Designing a minibinder against the core-binding domain of tyrosine recombinase THA_404

Target, the core-binding domain of THA_404 from Thermosipho africanus: MDKVIEMFSDYLAHVRRHSENTLKAYKKDVRKFLTYVGKQINNIERKDVEEFLKALSKGDITGESPRETTISRYISSLNSFFNYLE

Starting binder, 71 residues: HRNFLKRLFGSRRGFFEFLLSFAENFLAKRVAAAAGDEEAIAAILARRDEIMAKLRKDFEEEEEEEEEEEQ

The predicted pose of the binder on its target:
Amino acid sequence: MDKVIEMFSDYLAHVRRHSENTLKAYKKDVRKFLTYVGKQINNIERKDVEEFLKALSKGDITGESPRETTISRYISSLNSFFNYLE
Amino acid sequence: HRNFLKRLFGSRRGFFEFLLSFAENFLAKRVAAAAGDEEAIAAILARRDEIMAKLRKDFEEEEEEEEEEEQ
């Protein structure tokens, strides 16, 4: 949902004071995750996260085999997002 | 409540360990694919150490903020 992504972005900007480039990157990564899973937040399961990360590693999310830094960035994005949801 | 991470991963620490395990597995596959290229392998292993250090630092910062909010 675009609403939860905007709330997350506002949190990153005002509470965590991340740079604009970091906000854009995390927002984009989280949007890819939520779009791939296609479930309401409350219905997301562990296997959905596992399947997303597997697809990411195969290049199915970005359209090409990801670099190590891309993997690290998605991991940081998901870590930040899930901690925000708590 | 903290039901989301607890339900899916058992705890915030459990989620962190899950993310580390994924990163290690991904990098191990890259090392295997680079077999015979010692410079590529060394670069991948150095990246692994950087990624793990960053993830540990991020986890420690999230723990500090959670404790502060509970007070």

The site is mostly helical. The binder's first helix lies against target Ile41, Ile44 and Phe82. Its second covers a hydrophobic stretch including target Val49, Leu53, Ile71 and Ile75, and its third runs from target Glu68 past Ser76 toward Arg16.

All structures and outcomes here are computed predictions, not measurements. Each trial modifies the current lead, the best design so far. Swapped residues belong to the binder, and the residues they touch belong to the target.

1. Glu65, in the third helix, forms a salt bridge with target Arg16. How should a variant with arginine in place of Glu65 rank against the starting design?

Prediction: Above it, so this becomes the current lead. The salt bridge disappears and Arg65 sits near the like-charged Arg16, which leaves the gain unexplained by the contacts.

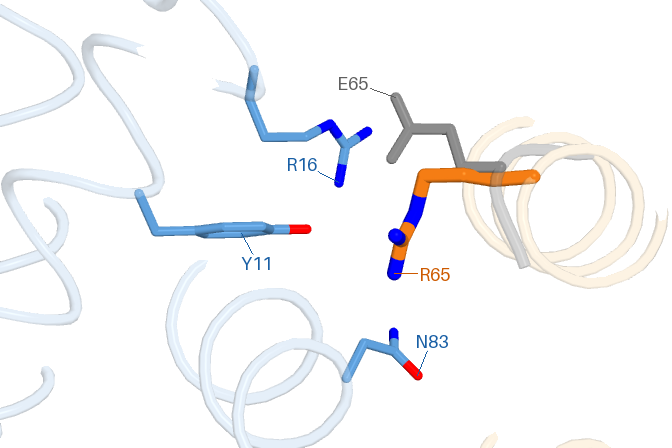
Arginine in place of Glu65 near target Tyr11, Arg16 and Asn83, with the old side chain gray, the new one orange and target residues blue. Here and below, any dashes link polar atoms that lie close in one sampled model; the text counts only contacts that most of the models share.

2. Arg30, in the second helix, hydrogen-bonds to target Ser65 and the Pro66 backbone and pairs with Glu68. Arg47, in the third, touches Glu68 and Thr69. Is affinity likely to rise or fall with leucine in place of Arg30 and valine in place of Arg47?

Prediction: Likely to rise, and both swaps are kept. Leu30 and Val47 rest against Glu68, as does binder Ile44. Compact nonpolar side chains may fit here better than long charged ones, though neither swap is tested alone.

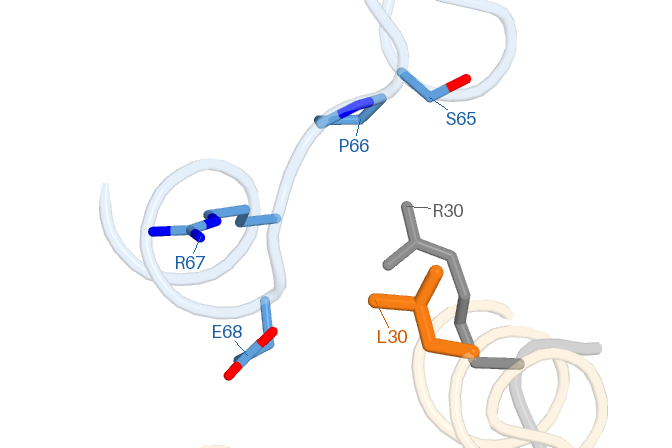
Leucine in place of Arg30, beside target Ser65, Pro66, Arg67 and Glu68.

3. Phe22, in the second helix, contacts target Leu53, Ile71 and Ile75, while Ala40, in the third, has no steady partner. Is methionine in place of Phe22, with arginine in place of Ala40, an upgrade for binding?

Prediction: Yes, an upgrade, and both carry forward. Met22 keeps Leu53 from the ring's contacts, and Arg40 forms a salt bridge with Glu68 despite nearby target Arg67. The new charge pair or repacking along the second helix could be responsible.

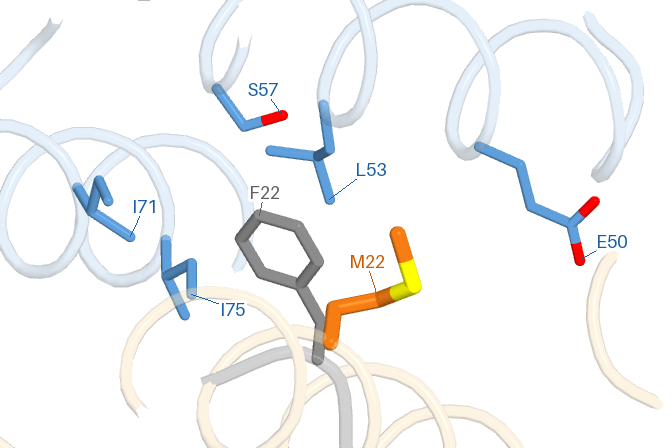
Methionine in place of Phe22, among target Leu53, Ile71 and Ile75.

4. Phe4, in the first helix, touches target Ile41, Phe82 and Leu85 and makes a backbone hydrogen bond to Glu86. Met22 touches Leu53. Would leucine in place of Phe4 and phenylalanine in place of Met22 disrupt binding?

Prediction: No, binding looks undisturbed, and the current lead stays. Leu4 reaches only Phe82, while Phe22 regains Ile71 and Ile75. The changes may offset each other, or each may matter little.

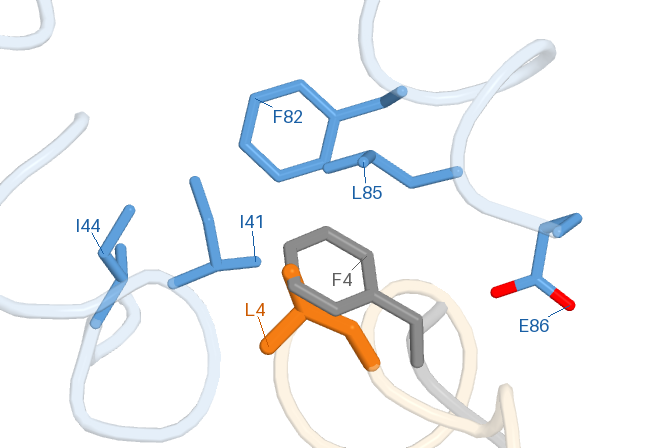
Leucine in place of Phe4, near target Ile41, Phe82 and Leu85.

5. Arg2, in the opening loop, grazes target Glu86, and Arg7, in the first helix, hydrogen-bonds to the backbone of Ile41, Asn42 and Ile44. True or false: glutamate in place of Arg2 and lysine in place of Arg7 would cost some binding?

Prediction: True, binding weakens, and the pair is dropped. Neither new residue holds a steady contact. Lysine keeps the charge but lacks arginine's branched set of hydrogen-bond donors, a plausible cause, although Glu2 may contribute.

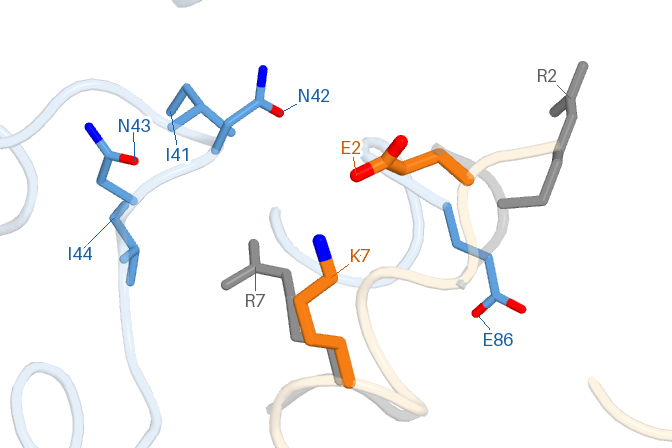
Lysine in place of Arg7 and glutamate in place of Arg2, with target Ile41, Asn42, Ile44 and Glu86.

6. Phe4 lies against target Ile41, Phe82 and Leu85, and Arg40 pairs with Glu68 near Arg67. If built, would a variant with leucine in place of Phe4 and threonine in place of Arg40 beat the current lead?

Prediction: Probably not; they would be even, so neither swap is adopted. Leu4 touches only Phe82, and Thr40 has no lasting contact. Losing the attraction to Glu68 may be balanced by relief from Arg67's repulsion.

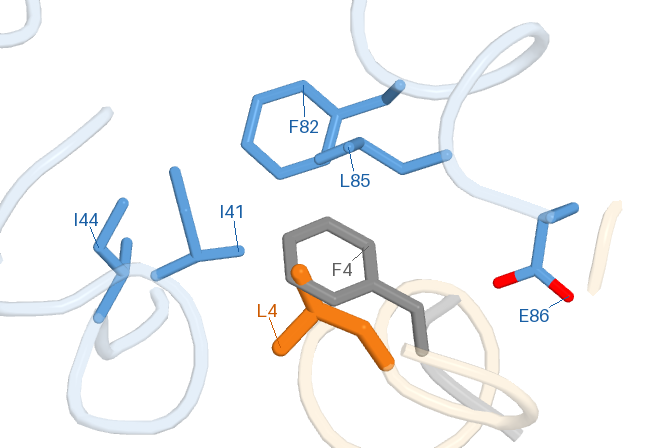
Leucine in place of Phe4, with target Ile41, Phe82, Leu85 and Glu86.

7. In the third helix, Ile51 touches target Ile75 and Glu62 touches Asn83. Where should leucine in place of Ile51, with methionine in place of Glu62, rank against the current lead?

Prediction: Level with it, and the lead stands. Leu51 adds Ser72 to the Ile75 contact, and Met62 still meets Asn83. Both seem to do much the same job as their predecessors.

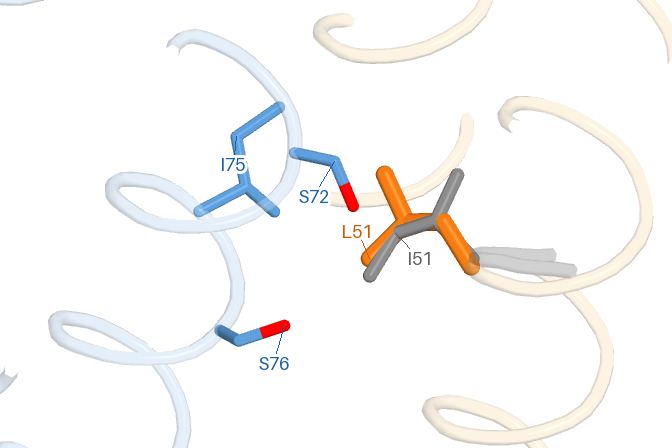
Leucine in place of Ile51, beside target Ser72, Ile75 and Ser76.

8. Leu27, in the second helix, nestles against target Glu68 and Ile71. Is the binder likely to gain or lose affinity with histidine in place of Leu27?

Prediction: Likely to lose it, so leucine stays. His27 hydrogen-bonds to Ser72 but gives up leucine's contacts, and binder Leu30 also parts from Ile71. A polar bond apparently does not repay the loss of nonpolar cover there.

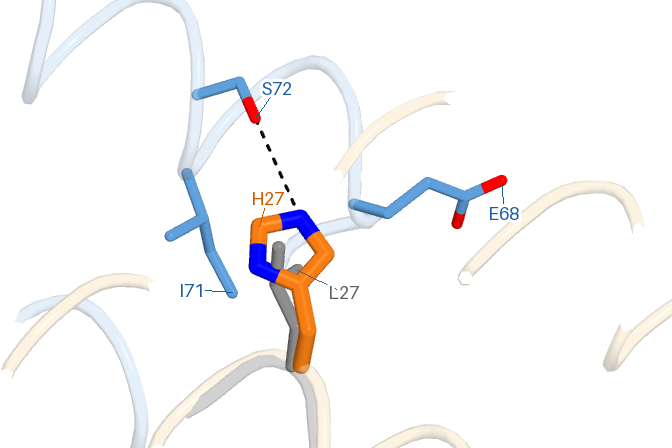
Histidine in place of Leu27, near target Glu68, Ile71 and Ser72.

9. Phe4 contacts target Ile41, Phe82 and Leu85. Phe26, in the second helix, spans target Leu53, Lys54, Ser57 and Ile71, and binder Ile51 meets Ile75. Is leucine in place of each of Phe4, Phe26 and Ile51 an upgrade?

Prediction: Yes, and this variant becomes the current lead. Leu4 keeps Phe82, Leu26 releases only Lys54, and Leu51 adds Ser72. Binder His1 now touches Ile41 and Leu85 and hydrogen-bonds to Asn42. Leu4 and Leu51 have appeared in level trials, which hints at Leu26 or the combination, but no swap is isolated.

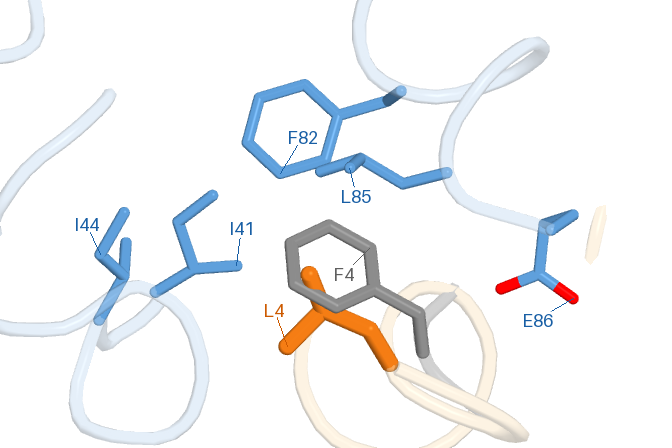
Leucine in place of Phe4, among target Ile41, Ile44, Phe82 and Leu85.

10. Glu61, in the third helix, makes a salt bridge with target Arg16. Would aspartate in place of Glu61 disrupt binding?

Prediction: No, binding appears to hold, and the lead is unchanged. The shorter Asp61 has no steady partner, and binder His1 loses its contacts too. This suggests that neither the salt bridge nor His1 is essential.

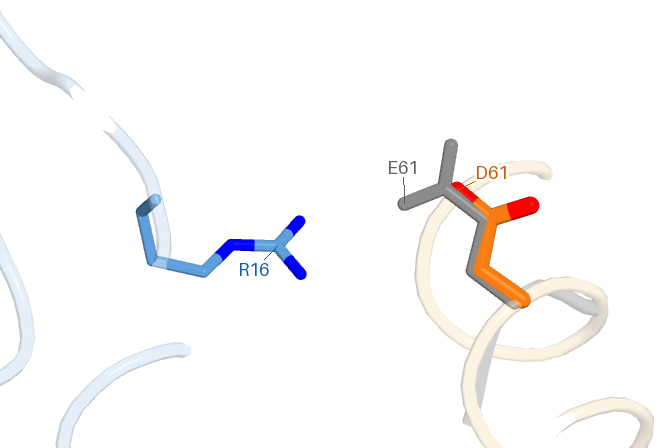
Aspartate in place of Glu61, with target Arg16.

11. Leu5, in the first helix, touches target Phe82 and Glu86, with a backbone hydrogen bond to the latter. Leu27 touches Glu68 and Ile71. True or false: glutamate in place of Leu5 and tyrosine in place of Leu27 would cost some binding?

Prediction: True, some is lost, and both are discarded. Glu5 keeps Phe82 and bonds to the Asn83 backbone, but brings negative charge close to Glu86. Tyr27 keeps leucine's partners and bonds to the backbone of Glu68 and Ser72. Repulsion or the ring's bulk may outweigh the added bonds.

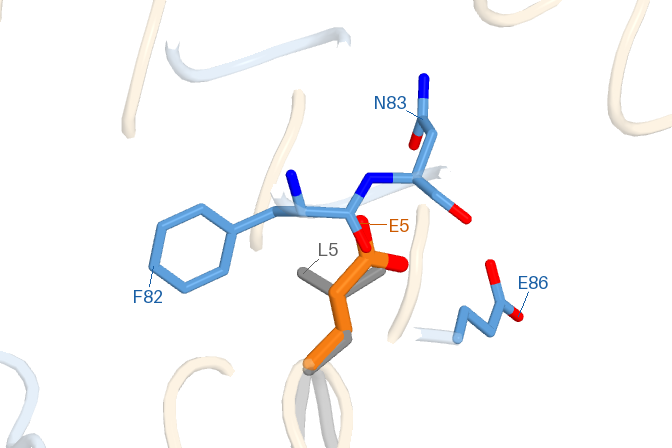
Glutamate in place of Leu5, beside target Phe82, Asn83 and Glu86.

12. Ala43, in the third helix, only brushes target Glu68. Assuming it were built, would a variant with tyrosine in place of Ala43 beat the current lead?

Prediction: Probably not; the two would tie, and alanine remains. Tyr43 leans on Glu68, but several binder residues already surround that glutamate, so another may add little.

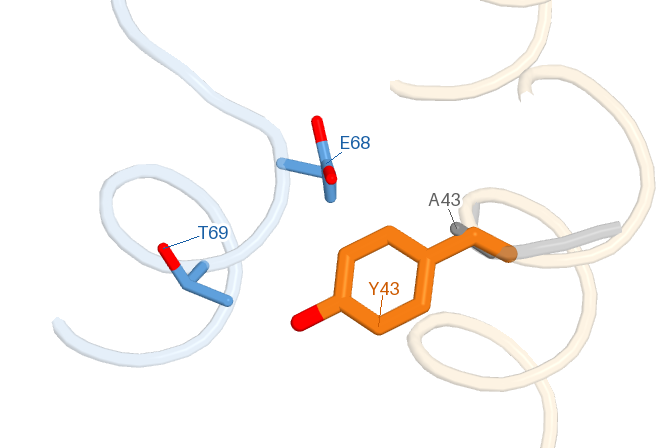
Tyrosine in place of Ala43, near target Glu68 and Thr69.

13. Leu5 contacts target Phe82 and Glu86, Leu27 contacts Glu68 and Ile71, and Glu61 pairs with Arg16. How should the design rank with phenylalanine in place of Leu5, valine in place of Leu27 and asparagine in place of Glu61?

Prediction: Below the current lead, which stays. Phe5 keeps its partners and adds Asn83, whereas Val27 and Asn61 lose steady contact. Since the Glu61 bridge looks dispensable in trial 10, valine's short reach is a reasonable suspect, though not an isolated one.

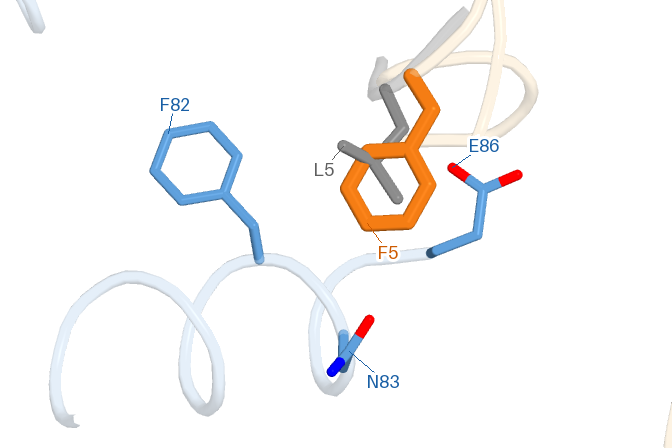
Phenylalanine in place of Leu5, with target Phe82, Asn83 and Glu86.

14. Leu4 touches target Phe82, and Leu26 lies across Leu53, Ser57 and Ile71. Is affinity likely to be gained or lost with glycine in place of Leu4 and alanine in place of Leu26?

Prediction: Likely neither; it probably holds, and the lead keeps its leucines. Gly4 only skims Phe82, Leu85 and Glu86, and Ala26 retains Ile71. New contacts from binder Leu5 to Asn83 and binder Lys6 to Glu86 may compensate, or bulk at these positions may matter little.

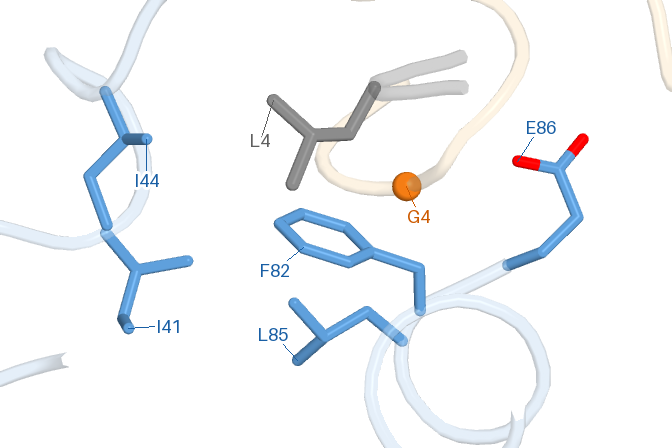
Glycine in place of Leu4, near target Phe82, Leu85 and Glu86.

15. Leu30 sits against target Arg67, Glu68 and Ile71, where a loop enters a helix. Is tyrosine in place of Leu30 an upgrade?

Prediction: No, a sideways move that is not carried forward. Tyr30 keeps those contacts, reaches Pro66 and hydrogen-bonds to its backbone. That bond may merely replace one with water, for little net benefit.

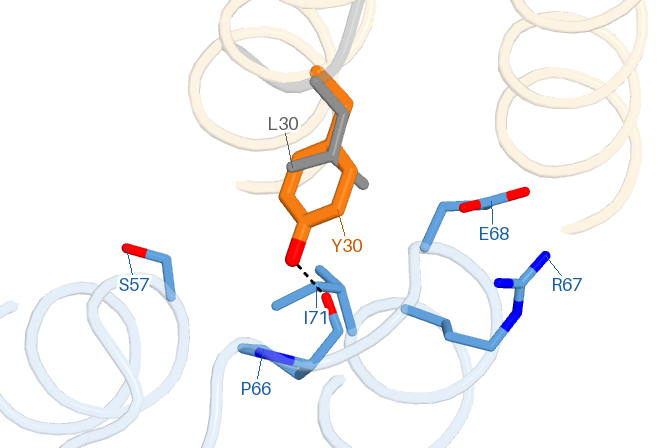
Tyrosine in place of Leu30, beside target Pro66, Arg67, Glu68 and Ile71.

16. Leu8, in the first helix, contacts target Ile44, Glu45 and Phe82, while Arg65 now has no steady partner. Would phenylalanine in place of Leu8 and methionine in place of Arg65 disrupt binding?

Prediction: Yes, severely, and both are rejected. Phe8 keeps Ile44 and Glu45 but loses Phe82, and binder Leu4 shifts from Phe82 to Asn42. Met65 makes no lasting contact. The ring may unseat the first helix, but position 65 matters in trial 1 and could share the blame.

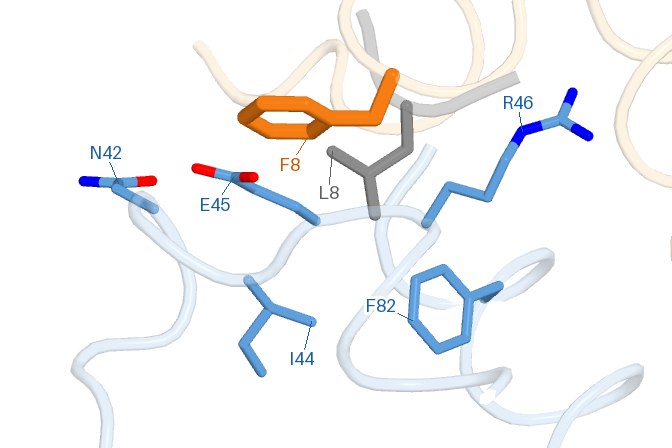
Phenylalanine in place of Leu8, among target Asn42, Ile44, Glu45 and Phe82.

17. His1, at the binder's tip, touches target Ile41 and Leu85 and bonds to Asn42. Arg7 bonds to the backbone of Asn42 and Ile44. True or false: isoleucine in place of His1 and threonine in place of Arg7 would cost some binding?

Prediction: True, binding is expected to fall, so the lead stays. Ile1 keeps the nonpolar contacts without the hydrogen bond, and Thr7 has no steady partner. His1's contacts vanish harmlessly in trials 10 and 14, so losing Arg7 is the likelier cause, echoing trial 5.

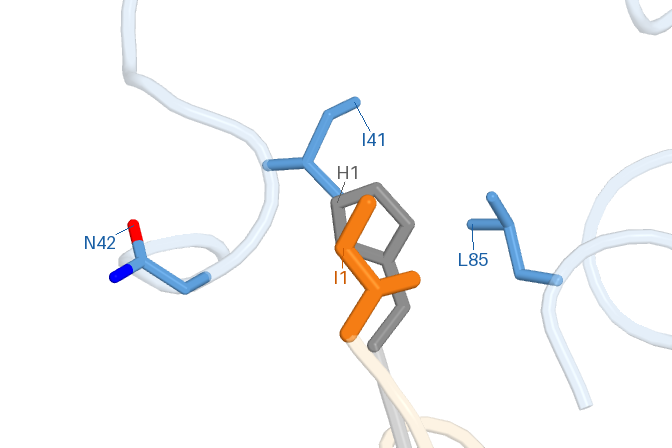
Isoleucine in place of His1, near target Ile41, Asn42 and Leu85.

18. Leu8 rests on target Ile44, Glu45 and Phe82. If built, would a variant with glutamine in place of Leu8 beat the current lead?

Prediction: Probably not; they would be about even, and leucine is retained. Gln8 lies along Glu45 and Arg46 and hydrogen-bonds to the Arg46 backbone. A flexible polar side chain can apparently trade hydrophobic contact for a backbone bond here.

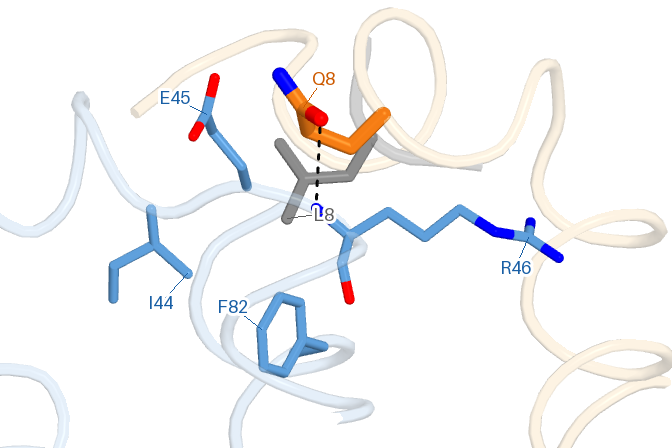
Glutamine in place of Leu8, with target Ile44, Glu45, Arg46 and Phe82.

19. Val47 touches target Glu68 and Thr69. How should phenylalanine in place of Val47 rank against the current lead?

Prediction: Below it, so valine stays. Phe47 touches the same residues, so the contacts do not explain the loss. The larger ring may crowd this part of the interface.

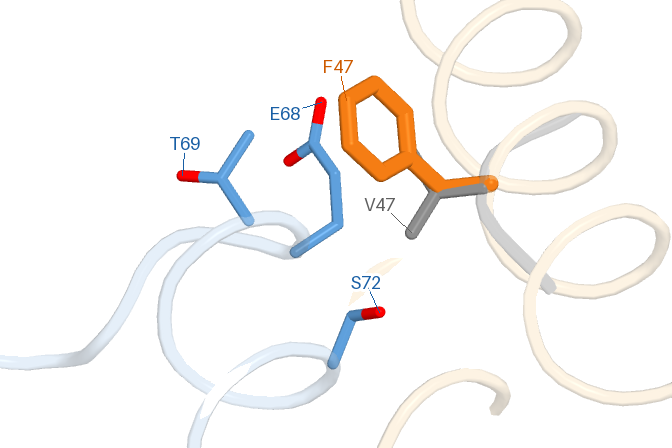
Phenylalanine in place of Val47, beside target Glu68, Thr69 and Ser72.

The best design overall is the lead from trial 9: HRNLLKRLFGSRRGFFEFLLSMAENLLAKLVAAAAGDEERIAAILAVRDELMAKLRKDFEEEEEREEEEEQ

It differs from the start by Leu4, Met22, Leu26, Leu30, Arg40, Val47, Leu51 and Arg65. It is predicted to bind far better, and its interface is modelled with confidence.

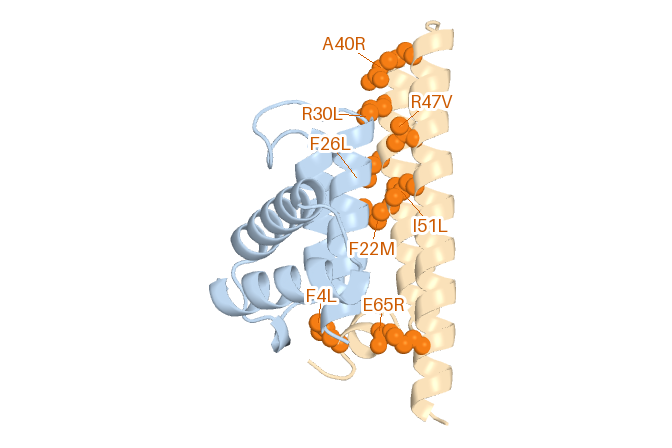
The final complex, with the target pale blue, the binder pale orange and side chains that differ from the start as orange spheres.

The predictions favor a largely nonpolar binder face over target Leu53, Ile71, Ile75 and Phe82. The best-supported choices in the binder are leucine at 27, covering target Glu68 and Ile71, and a compact residue such as valine at 47. Arginine at 7, bonding to the target backbone, also looks important, though it is only ever changed alongside another residue. Binder Phe15, Phe18, Leu19 and Leu55 supply further packing, and binder Arg12 and Lys54 supply hydrogen bonds, but no trial tests them.

The models are more permissive elsewhere in the binder: position 30 accepts leucine or tyrosine, position 8 accepts leucine or glutamine, and positions 4 and 26 do not need aromatic rings. They argue against histidine at 27, phenylalanine at 47 and glutamate at 65. Less certainly, because the evidence comes from combined swaps, they also disfavor valine or tyrosine at 27, phenylalanine at 8 and an acid at 5 beside target Glu86. An extra hydrogen bond or salt bridge is not by itself a sign of better predicted binding.